The binder covers a face of a polymer-forming cytoskeletal protein from a Rhodobacterales bacterium. This surface consists mostly of short strands, and runs from the amino terminus across small polar and charged side chains to a pair of glutamates.

The target sequence is: MSNSVISSDVKIEGNITGKGSIRIEGNVRGNLDFDDVFIVAGGSVTGDINAKSFTNEGNFEGNVSADEAELKVGSCSRINLKTQTLMIESSAIVVGEVKCGVPTRGPKQTSLGSTNVKQQSLNI

The starting binder is a nanobody: EVQLVESGGGLVQTGDSLRLSCAASGSTSDILYMAWFRQAPGKQRELVARVFKSGSINYADFAKVRFTISRDTAKQTVYLQMSSLRPEDTAVYYCAVLKEGLHYWGQGTQVTVSS

The predicted pose of the binder on its target:
């Protein structure tokens, strides 16, 4: 299992596929398919993400399918998100649609975990 | 930085049980999950089980029935209870955490299951 890093001065246009984790410090326009995707504060991704875990501390726009999602303090997500579980930290900006507790990679479904947040802070 | 120390490995017989532990120390805030991986000789390292901060658990197919992962949050410790061990479970077992998009690994503990 490897760690991949897109450094802060890097711009990528295209699709990136791998196993393991990817840490985005720079700019990516395109689709990501990794086990774990982490966008650092200052990093930016536009496109579709397919992952097991997705964490945003920076800027994201697009669609995400992940089993676990965290939208961290200071992040901005313009997002259509499908996930099993979701944490949204205080002051995270979330715009779009969020479906929680739904199947993301197979026929697994839960009836719990939906969160709608617009201009709102949540503590957990 | 996170430091991981595994313990509990050893030589056992087919059908035995074994409990692995891994203690995390250092900068342990914002750990997304703790996990066990294993690597048999000549094979790639593979996930055994992981437990997320949310409490969600994933098991590899081979582990679903015989292995149980658990976490003691107060001690920042993850355990792997292995039951009904088979020779094919022989491997080095590694503790891992995912923190801020990066995996941190322990040194590994050898588990050997004899016939």
């Amino acid at each position: 299992m490897s760690n991949s890093v897109i450094s802060s001065d890097v711009k990528i246009e295209g699709n990136i596929t791998g196993k393991g984790s990817i840490r985005i410090e720079g700019n990516v326009r395109g689709n990501l398919d990794f086990d774990d995707v982490f966008i650092v504060a200052g990093g930016s991704v536009t496109g579709d993400i397919n992952a097991k875990s997705f964490t945003n501390e920076g800027n994201f726009e697009g669609n995400v399918s992940a089993d676990e999602a965290e939208l961290k303090v200071g992040s901005c997500s313009r997002i259509n998100l499908k996930t099993q579980t979701l944490m949204i930290e205080s002051s995270a900006i979330v715009v779009g649609e969020v479906k929680c507790g739904v199947p993301t990679r197979g026929p697994k479904q839960t009836s719990l975990g939906s969160t709608n947040v617009k201009q709102q802070s949540l503590n957990i | 930085e996170v430091q991981l120390v595994e313990s509990g490995g050893g030589l056992v017989q087919t059908g035995d049980s074994l409990r692995l532990s891994c203690a995390a120390s250092g900068s342990t805030s914002d750990i997304l999950y703790m996990a066990w991986f294993r690597q048999a000789p000549g094979k790639q390292r593979e996930l055994v089980a992981r437990v997320f901060k949310s409490g969600s658990i994933n098991y590899a197919d081979f582990a679903k029935v015989r292995f149980t992962i658990s976490r003691d949050t107060a001690k920042q410790t993850v355990y792997l209870q292995m039951s009904s061990l088979r020779p094919e479970d022989t491997a080095v077992y590694y503790c891992a955490v995912l923190k801020e998009g990066l995996h941190y690994w322990g040194q590994g503990t050898q588990v050997t299951v004899s016939s």

Residues are numbered sequentially along each chain, not by an antibody scheme. All structures and binding changes here are computed, and none is measured in the laboratory. Each candidate carries replacements in the parent sequence, the best binder design so far, and is compared with it.

The first candidate changes Leu32 to Ala in CDR1 and Asn58 to Tyr in CDR2. Leu32 rests against target Glu70, while Asn58 has no steady contact. Interaction is predicted to be strongly disfavoured. No reliable complex emerges. Alanine may leave a gap, although the tyrosine could equally be responsible.

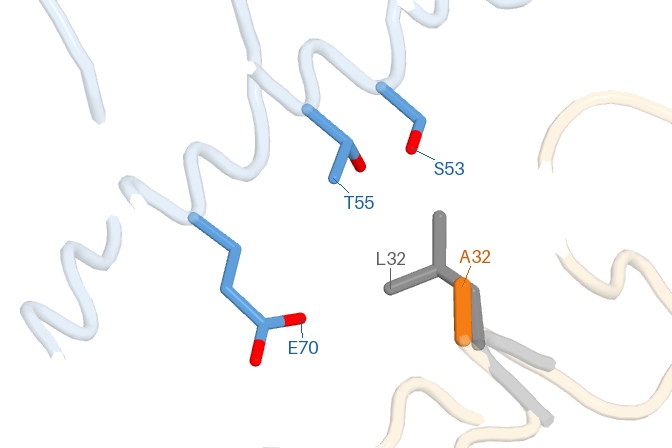
Leu32 to Ala near target Ser53, Thr55 and Glu70, with the old side chain gray, the new one orange and target residues blue. Each close-up shows one of several predicted models, with close polar atoms joined by dashes; only those that persist from model to model count as bonds in the text.

Next comes Arg50 to Gly, at a CDR2 residue that only grazes target Asp36 and Lys52. This variant probably binds far worse, by prediction, and cannot be placed with confidence. Such light contacts hardly explain the loss; arginine may support the binder's own structure or complement the nearby acid.

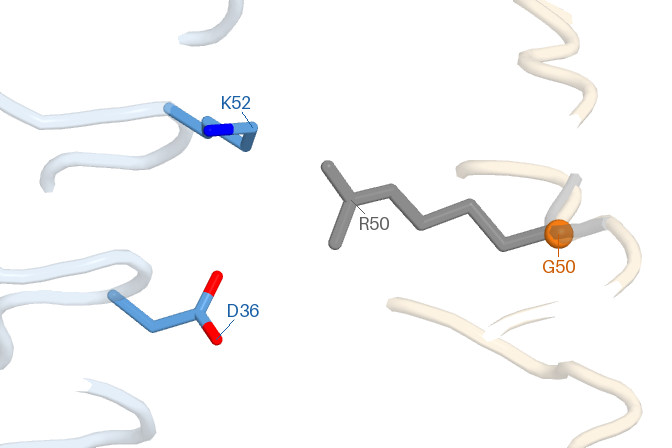
Arg50 to Gly, laid onto the parent pose, with target Asp36 and Lys52.

Leu32 to Tyr is paired with Phe52 to Tyr in CDR2. The old residues lie against target Glu70 and Glu68, respectively. Predicted affinity falls sharply. The binding mode becomes uncertain, perhaps because a bulky ring at 32 or an added hydroxyl at 52 crowds these glutamates.

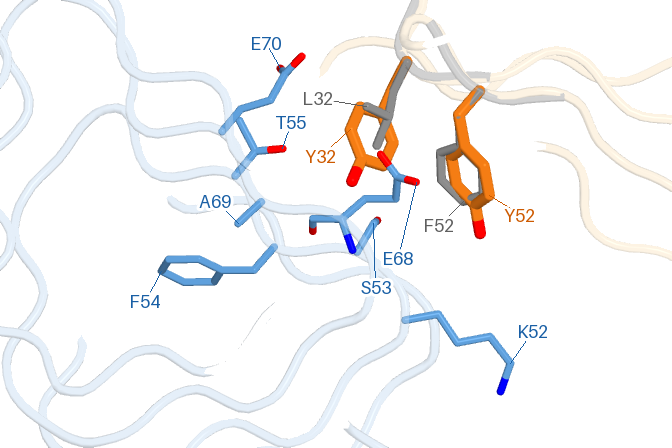
Leu32 to Tyr and Phe52 to Tyr, laid onto the parent pose, near target Ser53, Glu68 and Glu70.

Another candidate combines Leu32 to Met with Glu100 to Gln in CDR3. Leu32 contacts target Glu70; Glu100 lies against target Phe38 and hydrogen bonds through its backbone to target Arg23. Modelled binding is far better than the parent's, and this becomes the parent sequence. Met32 reaches target Ser53, while Gln100 keeps the old contacts. Methionine's flexibility may help, as may removing a negative charge near target Glu57.

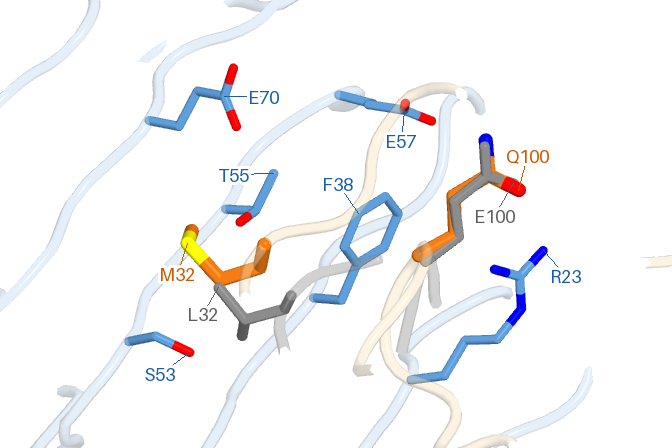
Leu32 to Met and Glu100 to Gln among target Arg23, Phe38, Ser53, Glu57 and Glu70.

Within CDR3, Leu98 to Lys accompanies Gln100 to Phe. Leu98 covers target Asp36, and Gln100 meets target Arg23 and Phe38. Against the parent, the prediction is much weaker binding. No dependable pose results. Burying lysine may be costly even beside an acid, or phenylalanine may suit its polar surroundings poorly.

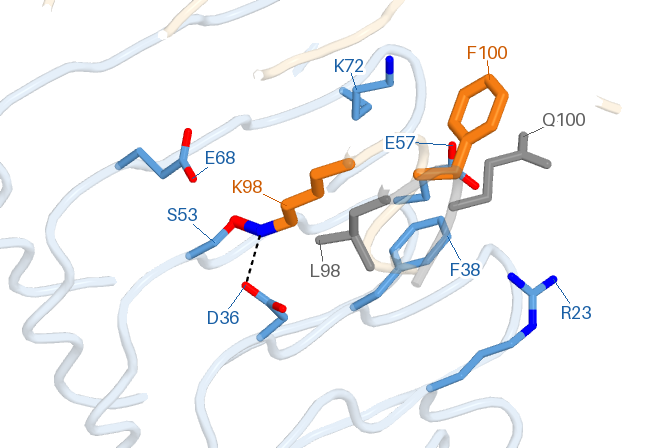
Leu98 to Lys and Gln100 to Phe near target Arg23, Asp36 and Phe38.

Gly55 to Ile alters a CDR2 residue that brushes target Lys118. The computed interaction is disfavoured. Ile55 finds no steady partner and the binder shifts, bringing Met32 against target Glu68 and letting Ser54 hydrogen bond to target Thr85. These gains do not explain the decline; a branched residue may strain a turn that suits glycine.

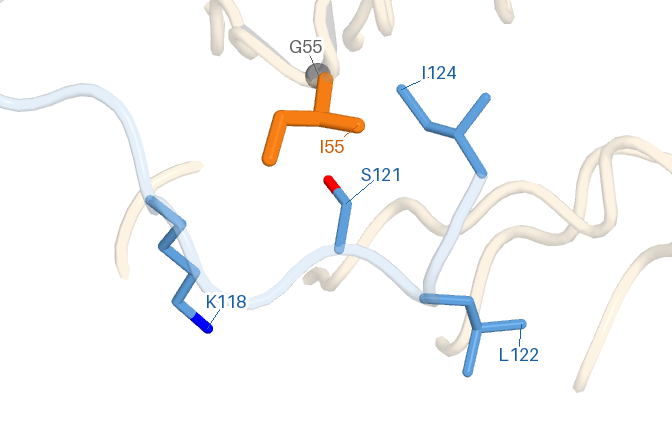
Gly55 to Ile beside target Lys118, Ser121, Leu122 and Ile124.

Ile57 to Trp in CDR2 comes with His103 to Glu in CDR3. Ile57 has no lasting contact, whereas His103 lies against target Met1 and hydrogen bonds to target Asn3 through both backbone and side chain. This variant is expected to bind far worse. Trp57 reaches target Thr104, Arg105 and Gly106, but Glu103 keeps only the backbone bond, and in the shifted pose Tyr33 loses its hydrogen bond to target Asp36. Exchanging a ring for an acid near that aspartate is a plausible cause.

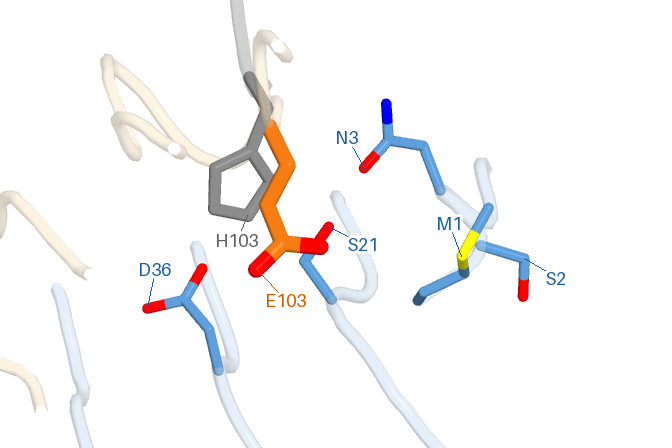
His103 to Glu near target Met1, Asn3, Ser21 and Asp36.

The next replacements are Asp30 to Glu in CDR1 and Gly55 to Ser. Asp30 forms a salt bridge with target Lys72, close to target Glu57 and Glu89; Gly55 brushes target Lys118. Predicted affinity decreases. Glu30 retains the bridge and remains near Glu57, while Ser55 merely skims target Asn116. The contacts offer no clear explanation.

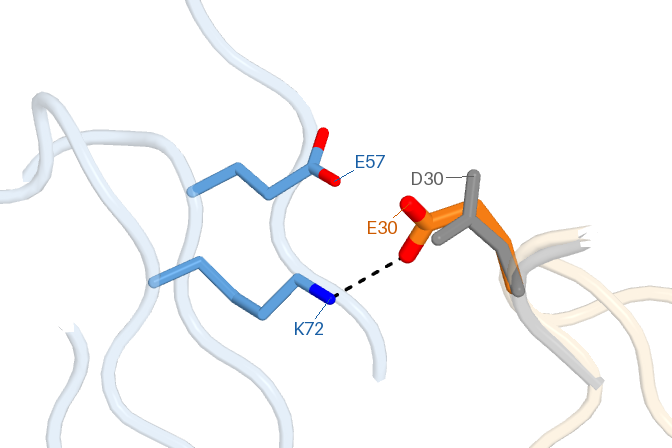
Asp30 to Glu, with the old binder laid onto the new pose, beside target Glu57 and Lys72.

Asp30 to Ser is tried with Leu98 to Tyr, altering the residues that pair with target Lys72 and cover target Asp36. Computed binding is far worse than the parent's. The complex is poorly defined. Serine cannot form the salt bridge, which may matter, but its effect is not separated from the tyrosine's.

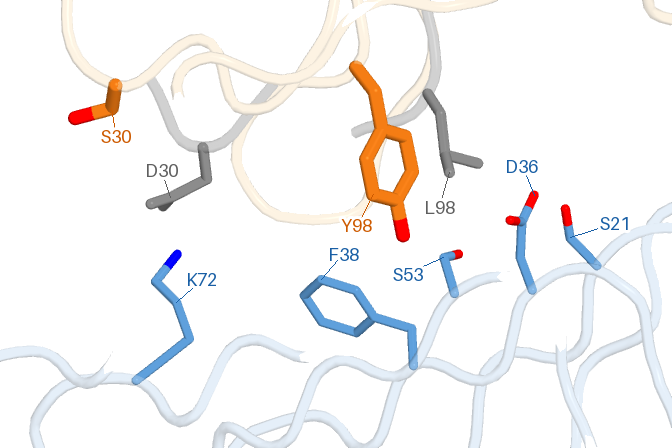
Asp30 to Ser and Leu98 to Tyr near target Ser21, Asp36 and Lys72.

One candidate joins Ser54 to Glu, Leu98 to Ser and His103 to Arg. Ser54, in CDR2, hydrogen bonds to target Glu68 and touches target Thr85; Leu98 covers target Asp36; His103 meets target Met1 and Asn3. Relative to the parent, predicted binding is much weaker. No convincing pose remains. Possible causes include repulsion between Glu54 and target Glu68, and lost packing in CDR3.

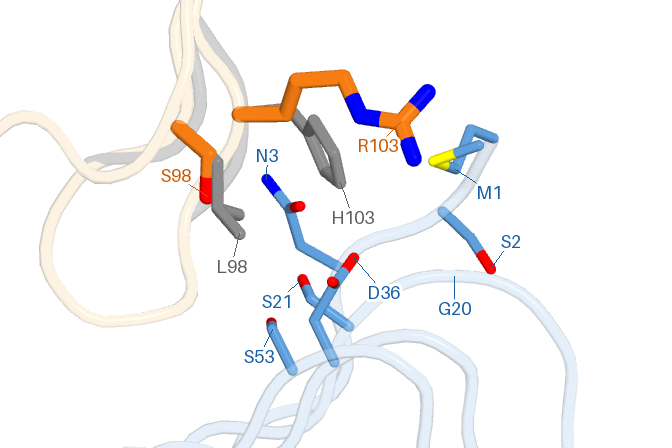
His103 to Arg and Leu98 to Ser, laid onto the parent pose, near target Met1, Asn3 and Asp36.

His103 to Tyr, made alone, again changes the ring beside target Met1 and Asn3. Interaction is predicted to be favoured, and the replacement is carried forward. As the pose adjusts, Tyr103 spreads over target Met1, Ser2, Asn3, Gly20 and Ser21, keeps the backbone bond to Asn3 and hydrogen bonds to target Asp36. Met32 also reaches target Glu68. The larger ring appears to fill this site while delivering a hydroxyl to the acid.

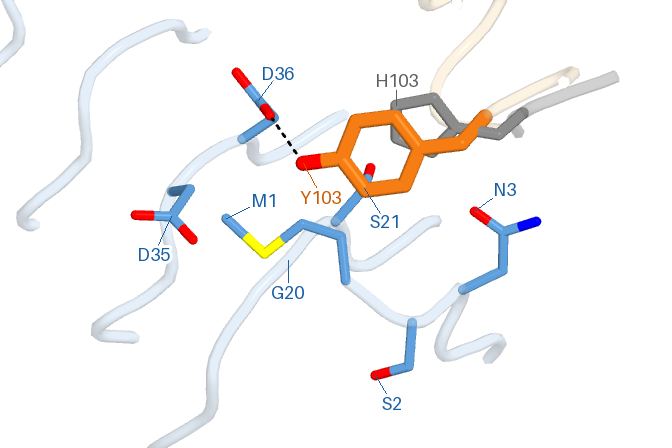
His103 to Tyr among target Met1, Ser2, Asn3, Gly20, Ser21 and Asp36.

Asp30 to Glu returns, now with Tyr33 to Asn in CDR1. Asp30 pairs with target Lys72, and Tyr33 both covers and hydrogen bonds to target Asp36. The model suggests that this variant binds far worse. Glu30 keeps the bridge but approaches target Glu57, and Asn33 scarcely reaches Asp36. The binder shifts: Arg50 gains a salt bridge to Asp36, but Met32 leaves target Ser53 and Glu68. Losing the aromatic ring probably contributes.

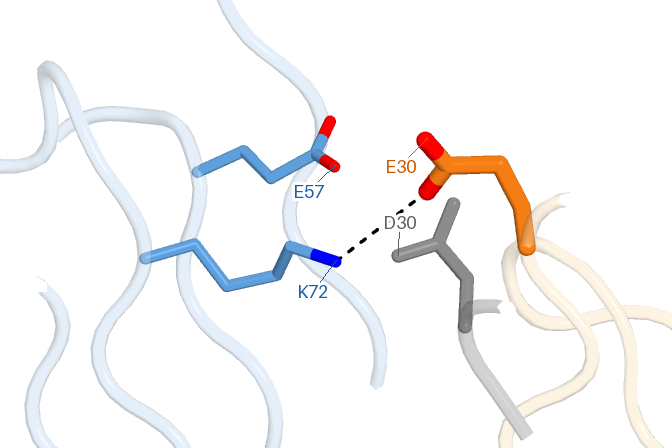
Asp30 to Glu beside target Glu57 and Lys72.

Lys53 to Met in CDR2 is combined with Gly55 to His and Tyr103 to Asn. Lys53 forms a salt bridge with target Glu70, near target Lys72 and Met87; Gly55 skims target Thr110; Tyr103 fills the site beside target Met1. Predicted affinity drops steeply. The binder has no reliable placement, plausibly because both a charge pair and a broad ring contact are removed.

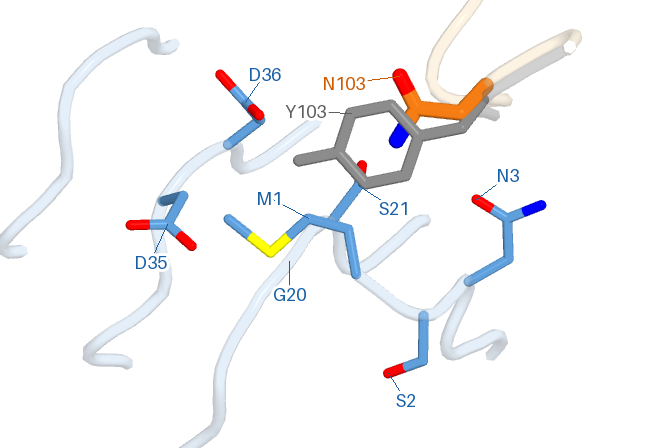
Tyr103 to Asn, laid onto the parent pose, near target Met1, Asn3, Ser21 and Asp36.

In CDR2, Arg50 to Phe, Ser54 to Thr and Tyr59 to Val come together. Arg50 grazes target Lys52, Ser54 bonds to target Glu68 beside target Met87, and Tyr59 has no steady partner. Modelled binding is far poorer than the parent's. The pose is unresolved. As with glycine at 50, losing arginine may be responsible, though the other replacements cannot be excluded.

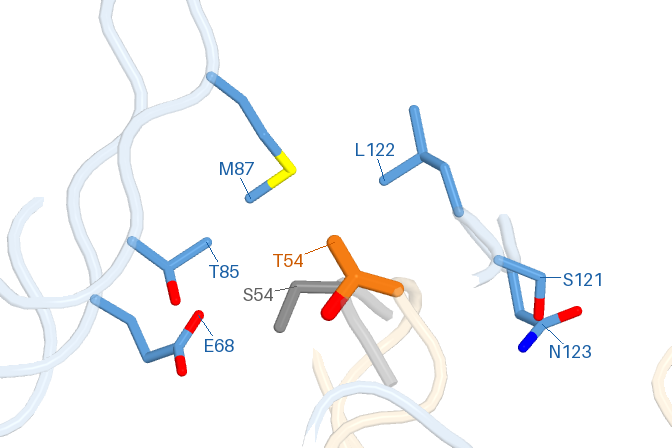
Ser54 to Thr, laid onto the parent pose, near target Glu68, Thr85 and Met87.

Asp30 to Trp and Tyr103 to Phe alter the partners of target Lys72 and Asp36, respectively. Compared with the parent, binding is computed to be much weaker. In a shifted pose, Trp30 leans on Lys72 without a salt bridge. Phe103 still contacts target Met1, Gly20 and Ser21 but cannot bond to Asp36. Packing alone seems a poor substitute for one or both polar interactions.

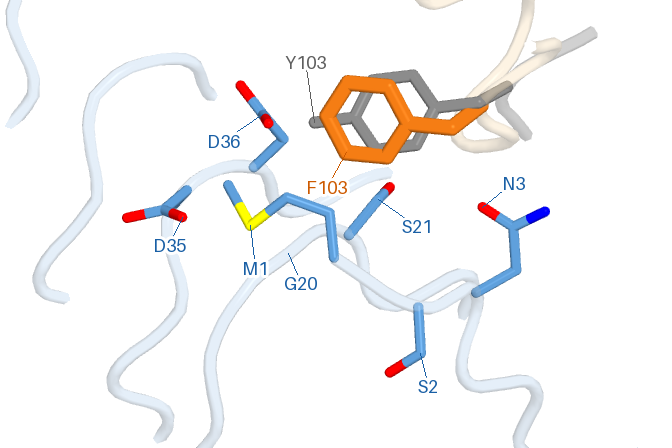
Tyr103 to Phe near target Met1, Gly20, Ser21 and Asp36.

Gly55 to Leu is tested with Gln100 to Arg and Leu102 to Asn. Gly55 skims target Thr110, Gln100 meets target Arg23 and Phe38, and Leu102, in CDR3, lies against target Asn3 and Arg23. The predicted interaction is essentially unaffected, so the parent stays. Arg100 adds a salt bridge to target Glu57, despite the like charge of Arg23. Leu55 has no stable contact, Asn102 loses Arg23, and a shift costs Ser56 its bond to target Glu68. Gains and losses may cancel.

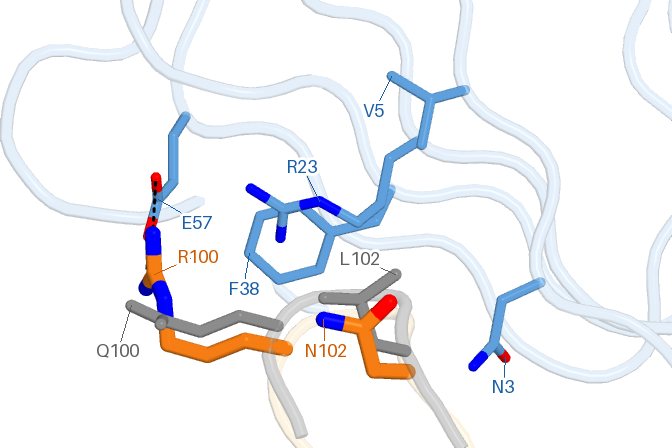
Gln100 to Arg and Leu102 to Asn among target Asn3, Val5, Arg23, Phe38 and Glu57.

Tyr33 to Trp joins Leu98 to Tyr and Gln100 to Arg. Tyr33 and Leu98 both contact target Asp36, while Gln100 meets target Arg23 and Phe38. This variant is predicted to bind better, and is kept. Trp33 preserves the packing and hydrogen bond at Asp36, Tyr98 extends to target Ser21, and Arg100 again pairs with target Glu57. Tyr103 settles against Asp36 and bonds to the backbone of target Gly20. Broader aromatic cover and the charge pair may both help. Tyr98 is tolerated here, so its earlier failure may reflect Ser30 or the different neighbours.

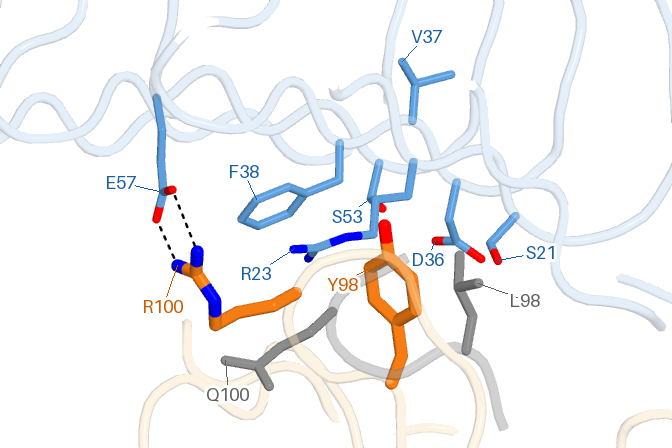
Gln100 to Arg and Leu98 to Tyr among target Ser21, Arg23, Asp36, Phe38 and Glu57.

This candidate is the best overall, with a confidently modelled interface and predicted binding far better than at the start. It carries Leu32 to Met, Tyr33 to Trp, Leu98 to Tyr, Glu100 to Arg and His103 to Tyr.

Its sequence is: EVQLVESGGGLVQTGDSLRLSCAASGSTSDIMWMAWFRQAPGKQRELVARVFKSGSINYADFAKVRFTISRDTAKQTVYLQMSSLRPEDTAVYYCAVYKRGLYYWGQGTQVTVSS

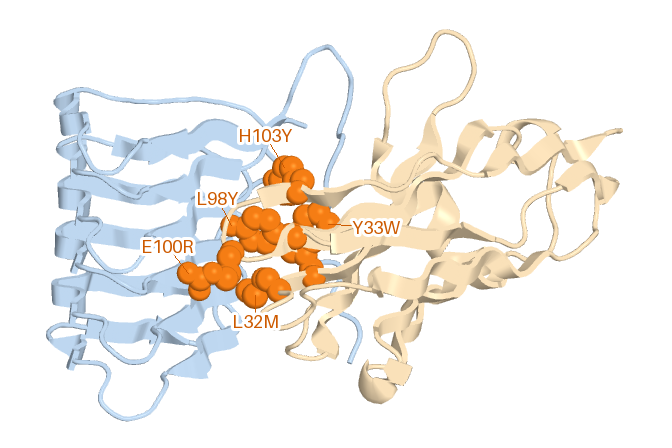
The final complex, with the target pale blue, the binder pale orange and side chains that differ from the start as orange spheres.

The predictions favor aromatic residues at binder positions 33, 98 and 103 around target Asp36, with hydrogen bond donors at 33 and 103. Tyr103, which also covers the target's amino terminus, is the only gain shown by a lone replacement. They favor flexible methionine at 32 and complementary charges: binder Asp30 with target Lys72, binder Lys53 with target Glu70, and binder Arg100 with target Glu57. Binder Phe52, Ser54 and Ser56 remain around target Glu68, and the CDR3 backbone bonds to target Asn3, Ser21 and Arg23.

The predictions argue against removing binder Arg50 or placing isoleucine at 55, although neither position makes much contact. Less certainly, since these changes come in combinations, they discourage replacing Asp30, shortening the side chains at 33, 98 or 103, and placing acids at 54 or 103, near the target's own.